User: The target is the arsenical resistance operon trans-acting repressor ArsD, from Bacillales.
Target sequence: MRKIEIFDPAMCCPTGICGPSIDPELIRISIAVNNLKNKGIDIVRYNLGNEPDAFVANEIIRKLLTEKGPDVLPVVLVDGEVIKEKGYPTNAELAELTGMTEEELSQKPKVRLSLNVKK
Starting minibinder sequence: SRRLQMQLLELLEIFANWARKNRGDPRNVRRDIMIMFMFYRFMVRNGLADDRSEREFLRLLASIN

Computed backbone of the complex, before any changes:
């Protein structure tokens, strides 16, 4: 089974400390990842501010951060190999990687508003 | 775990090095310092911080100036 790992930057996320926090790309990728997980695809996101241990555990990510700095994020790995730096995978790229259609990837969740957002 | 603690401190040092390289704008320095505090807060919350790691963290923060 192919494994997709997305290493997110720290400052985009839960607090708005990074300024205007609503980024359409973050919404798009969040929907796509949720749809992939619902189909049983092995995909995970790590946020540098919340899961820095995942970053130190990955030698490729440590090397990229050392060589290029934190602005290299987001970084996308497939089976441990870098396929993208400084960007999220597009729905077309995710479709090619996973066999899902772009329509399936873009389906918005119709489930409860907040229960899965925060624990 | 002491190995995870040392790895996290090493990553903080990588961040400090990049903050020093990019400190031409004080707003960038303030942002990078905030990220280091978020990182260190993770260590505190997970029981990975002690007196030695705190001294190292403060030393790294001071090195950005």
């Amino acid at each position: 089974m192919r494994k997709i790992e997305i290493f997110d930057p720290a400052m985009c996320c839960p607090t708005g400390i990074c300024g205007p926090s609503i980024d359409p790309e973050l919404i798009r990728i969040s929907i796509a990842v949720n749809n992939l997980k619902n189909k049983g695809i092995d995909i995970v996101r790590y946020n540098l501010g919340n899961e820095p241990d995942a970053f130190v555990a990955n030698e490729i990510i440590r090397k990229l951060l050392t060589e290029k700095g934190p602005d290299v994020l987001p970084v996308v790995l497939v089976d441990g190999e870098v396929i993208k730096e400084k960007g999220y995978p597009t729905n077309a790229e995710l479709a090619e990687l996973t066999g899902m259609t772009e329509e399936e990837l873009s389906q918005k969740p119709k489930v409860r508003l907040s229960l899965n957002v925060k624990k | 775990s002491r190995r995870l603690q040392m790895q996290l401190l090493e990553l903080l040092e990588i961040f400090a090095n990049w903050a020093r390289k990019n400190r031409g704008d004080p707003r960038n320095v303030r942002r990078d310092i905030m990220i280091m505090f978020m990182f260190y807060r993770f260590m505190v919350r997970n029981g990975l911080a002690d007196d030695r790691s705190e001294r190292e963290f403060l030393r790294l923060l001071a090195s950005i100036n």

Model: All structures and binding outcomes here are computational predictions, and none has been measured.

User: The first step is Phe15Leu + Asn28Lys. On binder helix 1, Phe15 rests against target Leu48 and Pro70, while Asn28 on helix 2 has no stable partner. What consequence does this have for binding?

Model: Predicted binding becomes stronger, and this variant becomes the parent, the design that further mutations build on. Leu15 keeps only the Pro70 contact, Lys28 forms a salt bridge with target Asp71, and binder Ile35 gains contacts with target Ala10 and Leu48. The charge pair and the repacking could both help, so neither mutation earns the credit alone.

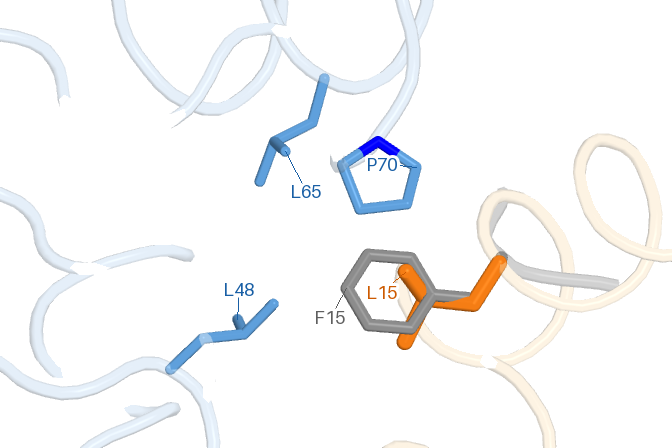
Phe15Leu is shown with the old side chain in gray, the new one in orange, and target Leu48, Leu65 and Pro70 in blue. The close-ups each come from a single predicted structure, whose polar contacts are dashed; the discussion ignores those that don't recur across predictions.

User: In the parent, Lys28 and Arg31 on helix 2 both pair with target Asp71. Would Lys28Leu + Arg31Ser help or hurt the interaction?

Model: It is predicted to hurt, so the parent stays. Neither replacement holds a contact, probably because uncharged side chains lack the attraction to the aspartate's negative charge.

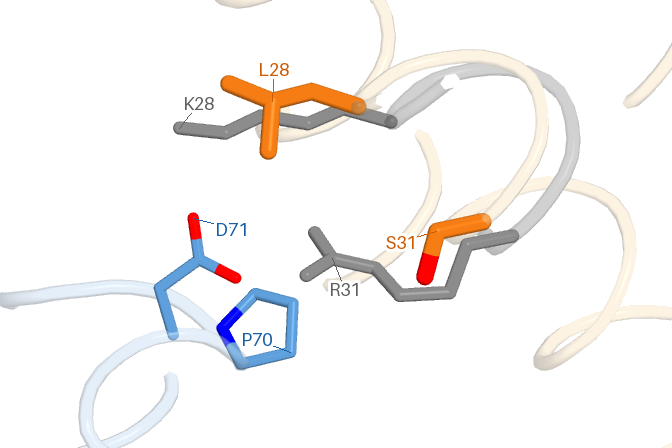
Lys28Leu + Arg31Ser is shown with target Pro70 and Asp71.

User: Phe39 on binder helix 2 lies against target Pro52. Does the Phe39Tyr variant lose or gain affinity relative to the parent?

Model: It loses a great deal of predicted affinity and is dropped. The binder can no longer be placed reliably on the target. Tyrosine adds only a hydroxyl, which suggests that this nonpolar spot lacks room or a hydrogen-bond partner for it.

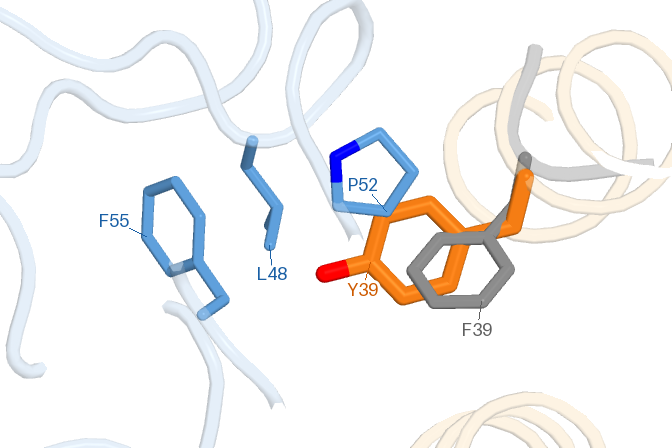
Phe39Tyr is shown with target Leu48, Pro52 and Phe55.

User: Trp18 on binder helix 1 hydrogen-bonds to the backbone of target Leu65 and Thr66 and lies along Glu67 through Pro70. Phe42 on helix 2 touches target Pro52 and Asp53. By your best estimate, does Trp18Glu + Phe42Tyr strengthen, weaken or preserve binding?

Model: It weakens predicted binding greatly, and the parent is kept. No dependable bound arrangement emerges. Trading a broad indole ring for a carboxylate near target Asp71 is a plausible cause, though this step does not separate the mutations.

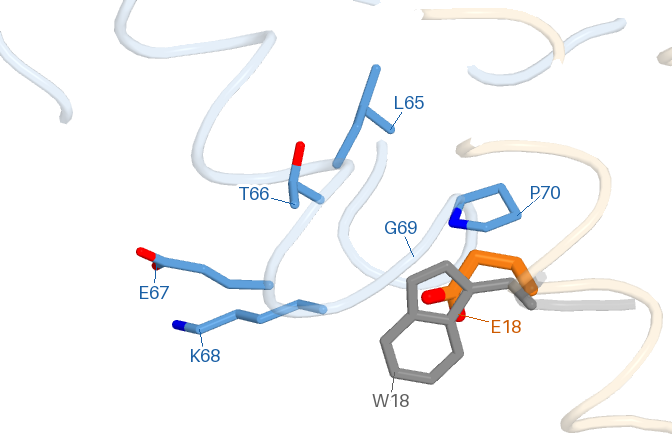
Trp18Glu is laid onto the parent's pose beside target Leu65 through Pro70.

User: Is Trp18Phe + Lys28His expected to increase affinity? It replaces that same tryptophan and the lysine paired with target Asp71.

Model: No, a decrease is expected, so neither mutation is kept. Phe18 still covers target Lys68, Gly69 and Pro70, but loses Glu67 and the backbone hydrogen bonds. His28 finds no lasting partner, and binder Ile35 leaves target Leu48. Phenylalanine lacks the indole NH and histidine is mostly neutral, so both may contribute.

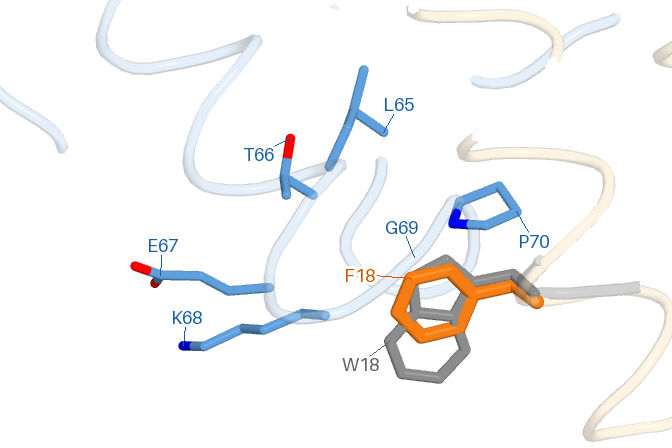
Trp18Phe is shown with target Leu65 through Pro70.

User: On binder helix 2, Met38 touches target Gly49, and Phe42 touches Pro52 and Asp53. What does Met38Thr + Phe42Tyr do to binding?

Model: Modelled binding becomes weaker, and the parent stands. Both new residues keep the same partners, so the contacts do not explain the loss. Short, branched threonine may fit less closely, or the tyrosine hydroxyl may be unfavorable.

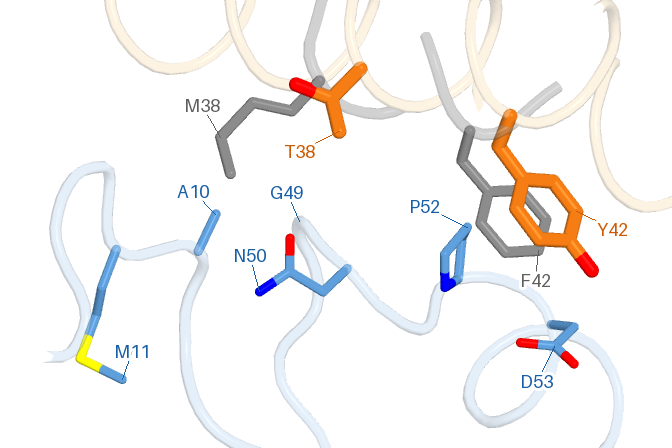
Met38Thr + Phe42Tyr is shown with target residues including Gly49, Pro52 and Asp53.

User: Gln7 on binder helix 1 sits against target Val56. Would Gln7Trp help or hurt?

Model: It hurts in the prediction and is set aside. Trp7 keeps Val56 and also reaches target Ala57 and Arg62. The extra contacts do not account for the result, though the bulky ring may fit awkwardly here.

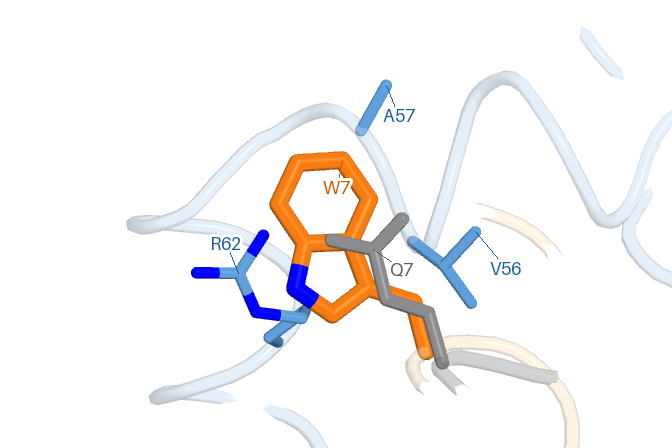
Gln7Trp is shown with target Val56, Ala57 and Arg62.

User: Binder Lys28 pairs with target Asp71, and Phe39 meets target Pro52. Does Lys28Arg + Phe39Tyr lose or gain affinity?

Model: It loses predicted affinity heavily, leaving the parent in place. There is no trustworthy pose to inspect. Arginine preserves the positive charge, and Phe39Tyr alone already gives a large loss, so the tyrosine is the likelier cause.

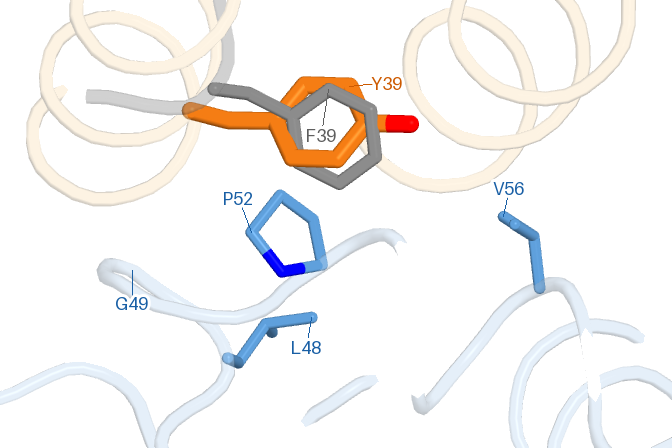
Phe39Tyr is shown with target Leu48, Gly49, Pro52 and Val56.

User: Leu8 on binder helix 1 contacts target Pro52 and Val56. Do you estimate that Leu8Met strengthens, weakens or preserves binding?

Model: It roughly preserves computed binding, and the parent keeps leucine. Met8 holds both partners, although binder Leu4 loses target Asp53 and binder Leu15 loses target Pro70. This patch seems to accept either medium-sized hydrophobic side chain.

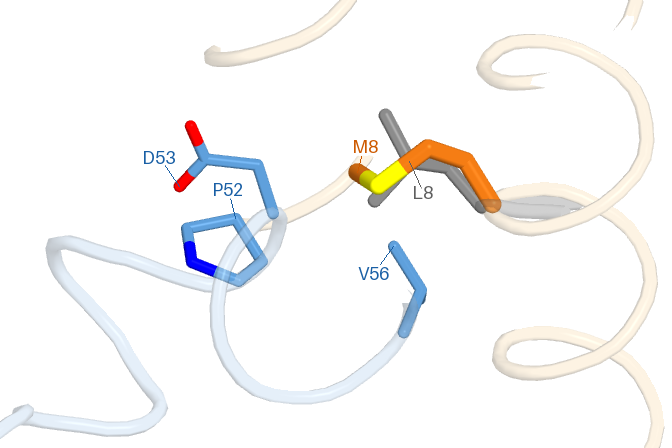
Leu8Met is shown with target Pro52, Asp53 and Val56.

User: On binder helix 2, Asp32 only grazes target Pro70, and Arg41 has no consistent contact. Is Asp32Thr + Arg41Met expected to increase affinity?

Model: No, a decrease is expected, and the parent remains. The new residues engage the target no more than the old ones. Elsewhere, binder Ile14, Ile35 and Met38 gain target Leu65, Pro70 and Ala10, respectively, but Trp18 loses its backbone hydrogen bonds and its contact with target Glu67. The binder may shift, with the added packing failing to compensate for those bonds.

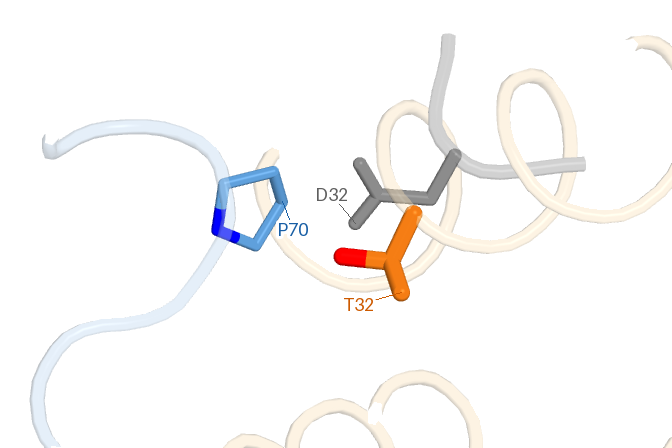
Asp32Thr is shown with target Pro70.

User: What consequence does Trp18Thr have on its own, replacing the binder ring that lies along target Leu65 through Pro70?

Model: Predicted binding becomes far weaker, so tryptophan stays. The binder's placement turns uncertain. Threonine is probably too short to cover this surface or reach the backbone, and this single mutation points to Trp18 as an anchor.

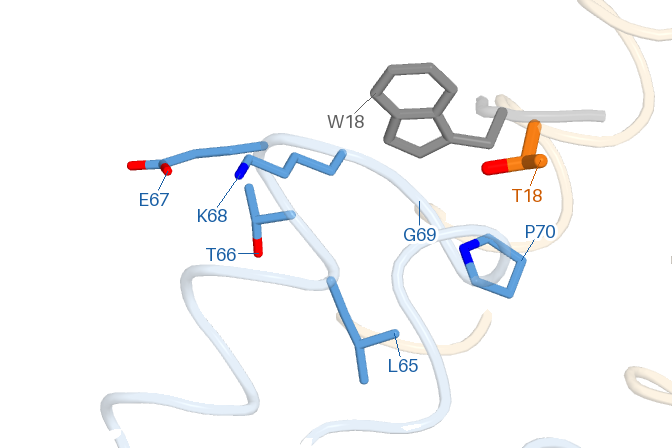
Trp18Thr is shown with target Leu65 through Pro70.

User: Binder Arg31 pairs with target Asp71, and Phe42 leans on target Pro52 and Asp53. Would Arg31Phe + Phe42Pro help or hurt?

Model: It is predicted to hurt badly and is discarded. No reliable complex is modelled. Phenylalanine cannot form the salt bridge, while proline removes an aromatic face and may distort helix 2. Their shares of the loss are unknown.

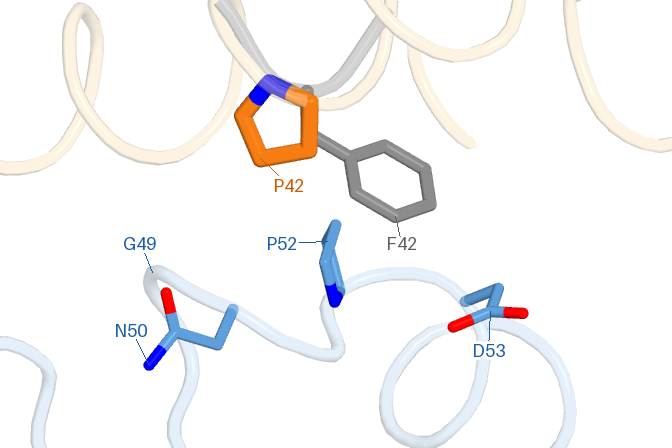
Phe42Pro is shown with target Gly49, Asn50, Pro52 and Asp53.

User: Leu58 on binder helix 3 makes no sustained contact with the target. Does Leu58Arg lose or gain affinity?

Model: It gains a great deal of predicted affinity and becomes the parent. Arg58 has no regular target partner either, so the contacts do not explain the gain. Effects on the binder's fold or overall charge are possible, but speculative.

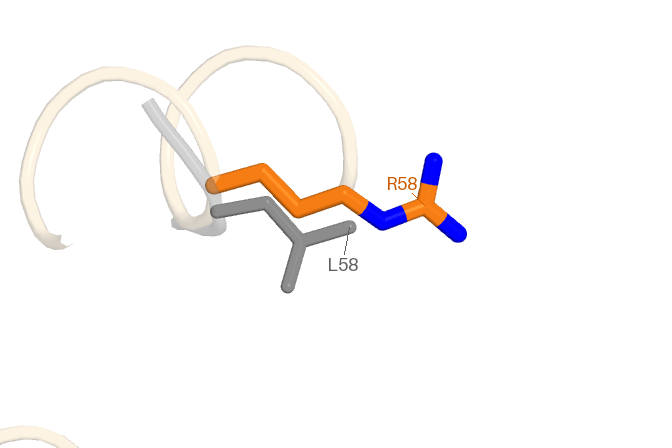
Leu58Arg is shown with no target residue close enough to be drawn.

User: In this parent, Leu4 on helix 1 touches target Asp53, and Phe39 touches target Leu48 and Pro52. What is your estimate for Leu4Ile + Phe39Met: stronger, weaker or preserved binding?

Model: Stronger, by this prediction, and both mutations pass into the new parent. Ile4 loses its contact, and Met39 keeps only Pro52. Flexible, nonpolar methionine may settle against the proline more easily than a rigid ring, though this step alone cannot assign the gain.

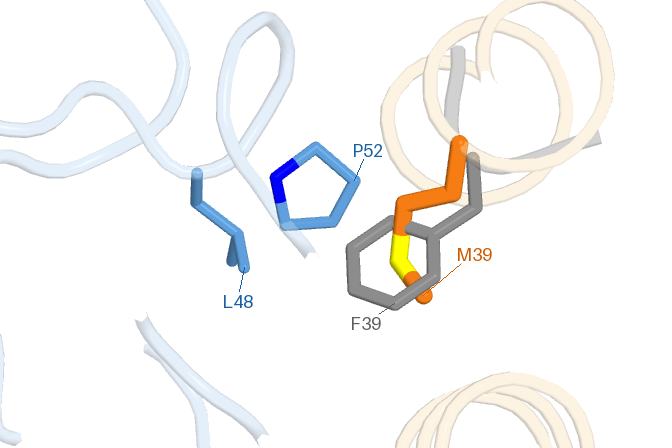
Phe39Met is shown with target Leu48 and Pro52.

User: Binder Ile4 now lacks a stable target partner. Is the reversal Ile4Leu expected to increase affinity?

Model: No, little change is expected, and the parent keeps isoleucine. Leu4 regains target Asp53 without evident benefit. Since either residue serves here, the preceding gain probably comes from Phe39Met.

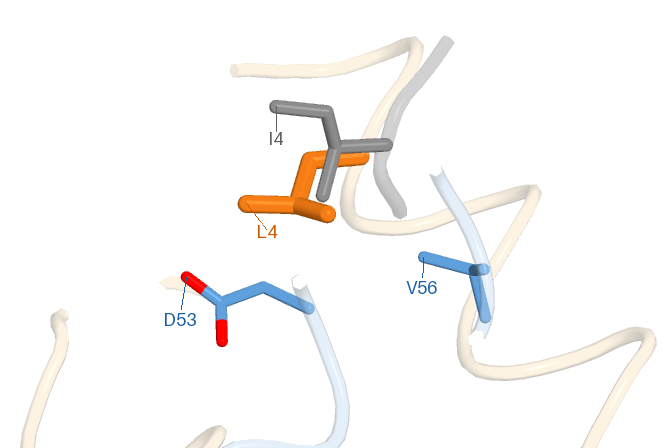
Ile4Leu is shown with target Asp53 and Val56.

User: Binder Trp18 still bonds to the backbone of target Leu65 and Thr66 and covers Lys68 through Pro70, while Lys28 pairs with target Asp71. What does Trp18Lys + Lys28Ser do to binding?

Model: Computed binding becomes much weaker, and the parent is unchanged. Lys18 touches Pro70 and forms its own salt bridge with Asp71, but the other tryptophan contacts vanish, and Ser28 has no steady partner. A relocated charge pair apparently cannot replace the indole's packing and hydrogen bonding.

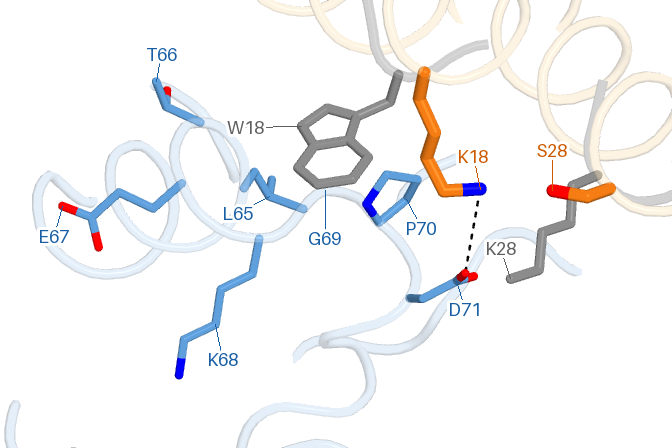
Trp18Lys + Lys28Ser is shown with target Leu65 through Asp71.

User: Met34 on binder helix 2 has no persistent target contact. Would Met34Ala help or hurt?

Model: Neither, really, according to the prediction, so the parent keeps methionine. Ala34 likewise holds no contact, suggesting that the long side chain adds little to the interface.

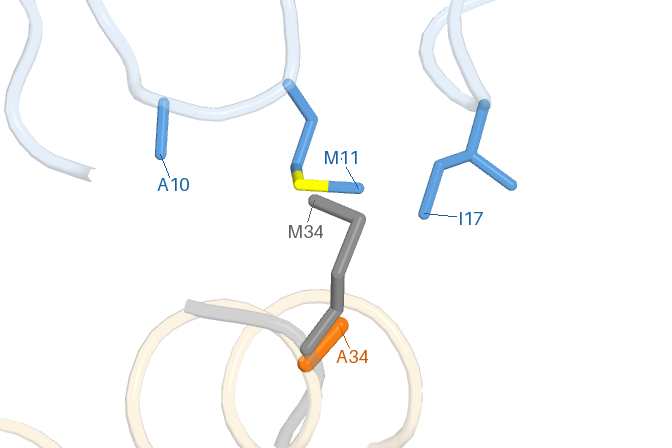
Met34Ala is shown with target Ala10, Met11 and Ile17.

User: Which design comes out best overall?

Model: The one carrying Leu4Ile + Phe15Leu + Asn28Lys + Phe39Met + Leu58Arg. It is predicted to bind far better than the start, with a confidently modelled interface.
Its sequence: SRRIQMQLLELLEILANWARKNRGDPRKVRRDIMIMFMMYRFMVRNGLADDRSEREFRRLLASIN

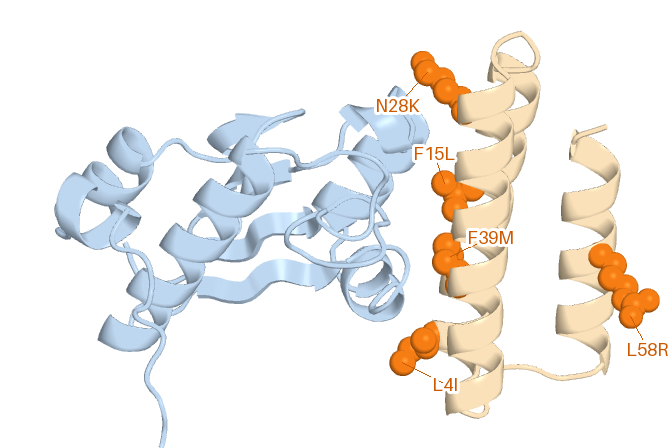
The final complex shows the target in pale blue and the binder in pale orange, with side chains that differ from the start as orange spheres.

User: What does this target want from a binder?

Model: The predictions favor tryptophan at binder position 18, hydrogen-bonded to the backbone of target Leu65 and Thr66 and lying over Lys68 through Pro70. They also favor positive side chains at binder positions 28 and 31, facing target Asp71.

The rest is largely nonpolar packing. Binder Leu8, Met39 and Phe42 gather around target Pro52, with methionine tolerated at position 8 and apparently preferred at 39. Binder Gln7, Leu8 and Leu11 cover target Val56, Ile14 and Leu15 meet target Thr66 and Pro70, and Ile35 and Met38 meet the target loops at Ala10, Leu48 and Gly49. Arginine at binder position 58 is strongly favored, for reasons the contacts leave open.

In the binder, the predictions disfavor replacing Trp18, or placing tyrosine at 39 or tryptophan at 7. Paired mutations also argue against removing the charges at 28 and 31, putting proline at 42, or combining Thr38 with Tyr42 or Thr32 with Met41. Extra contacts alone do not ensure better predicted binding.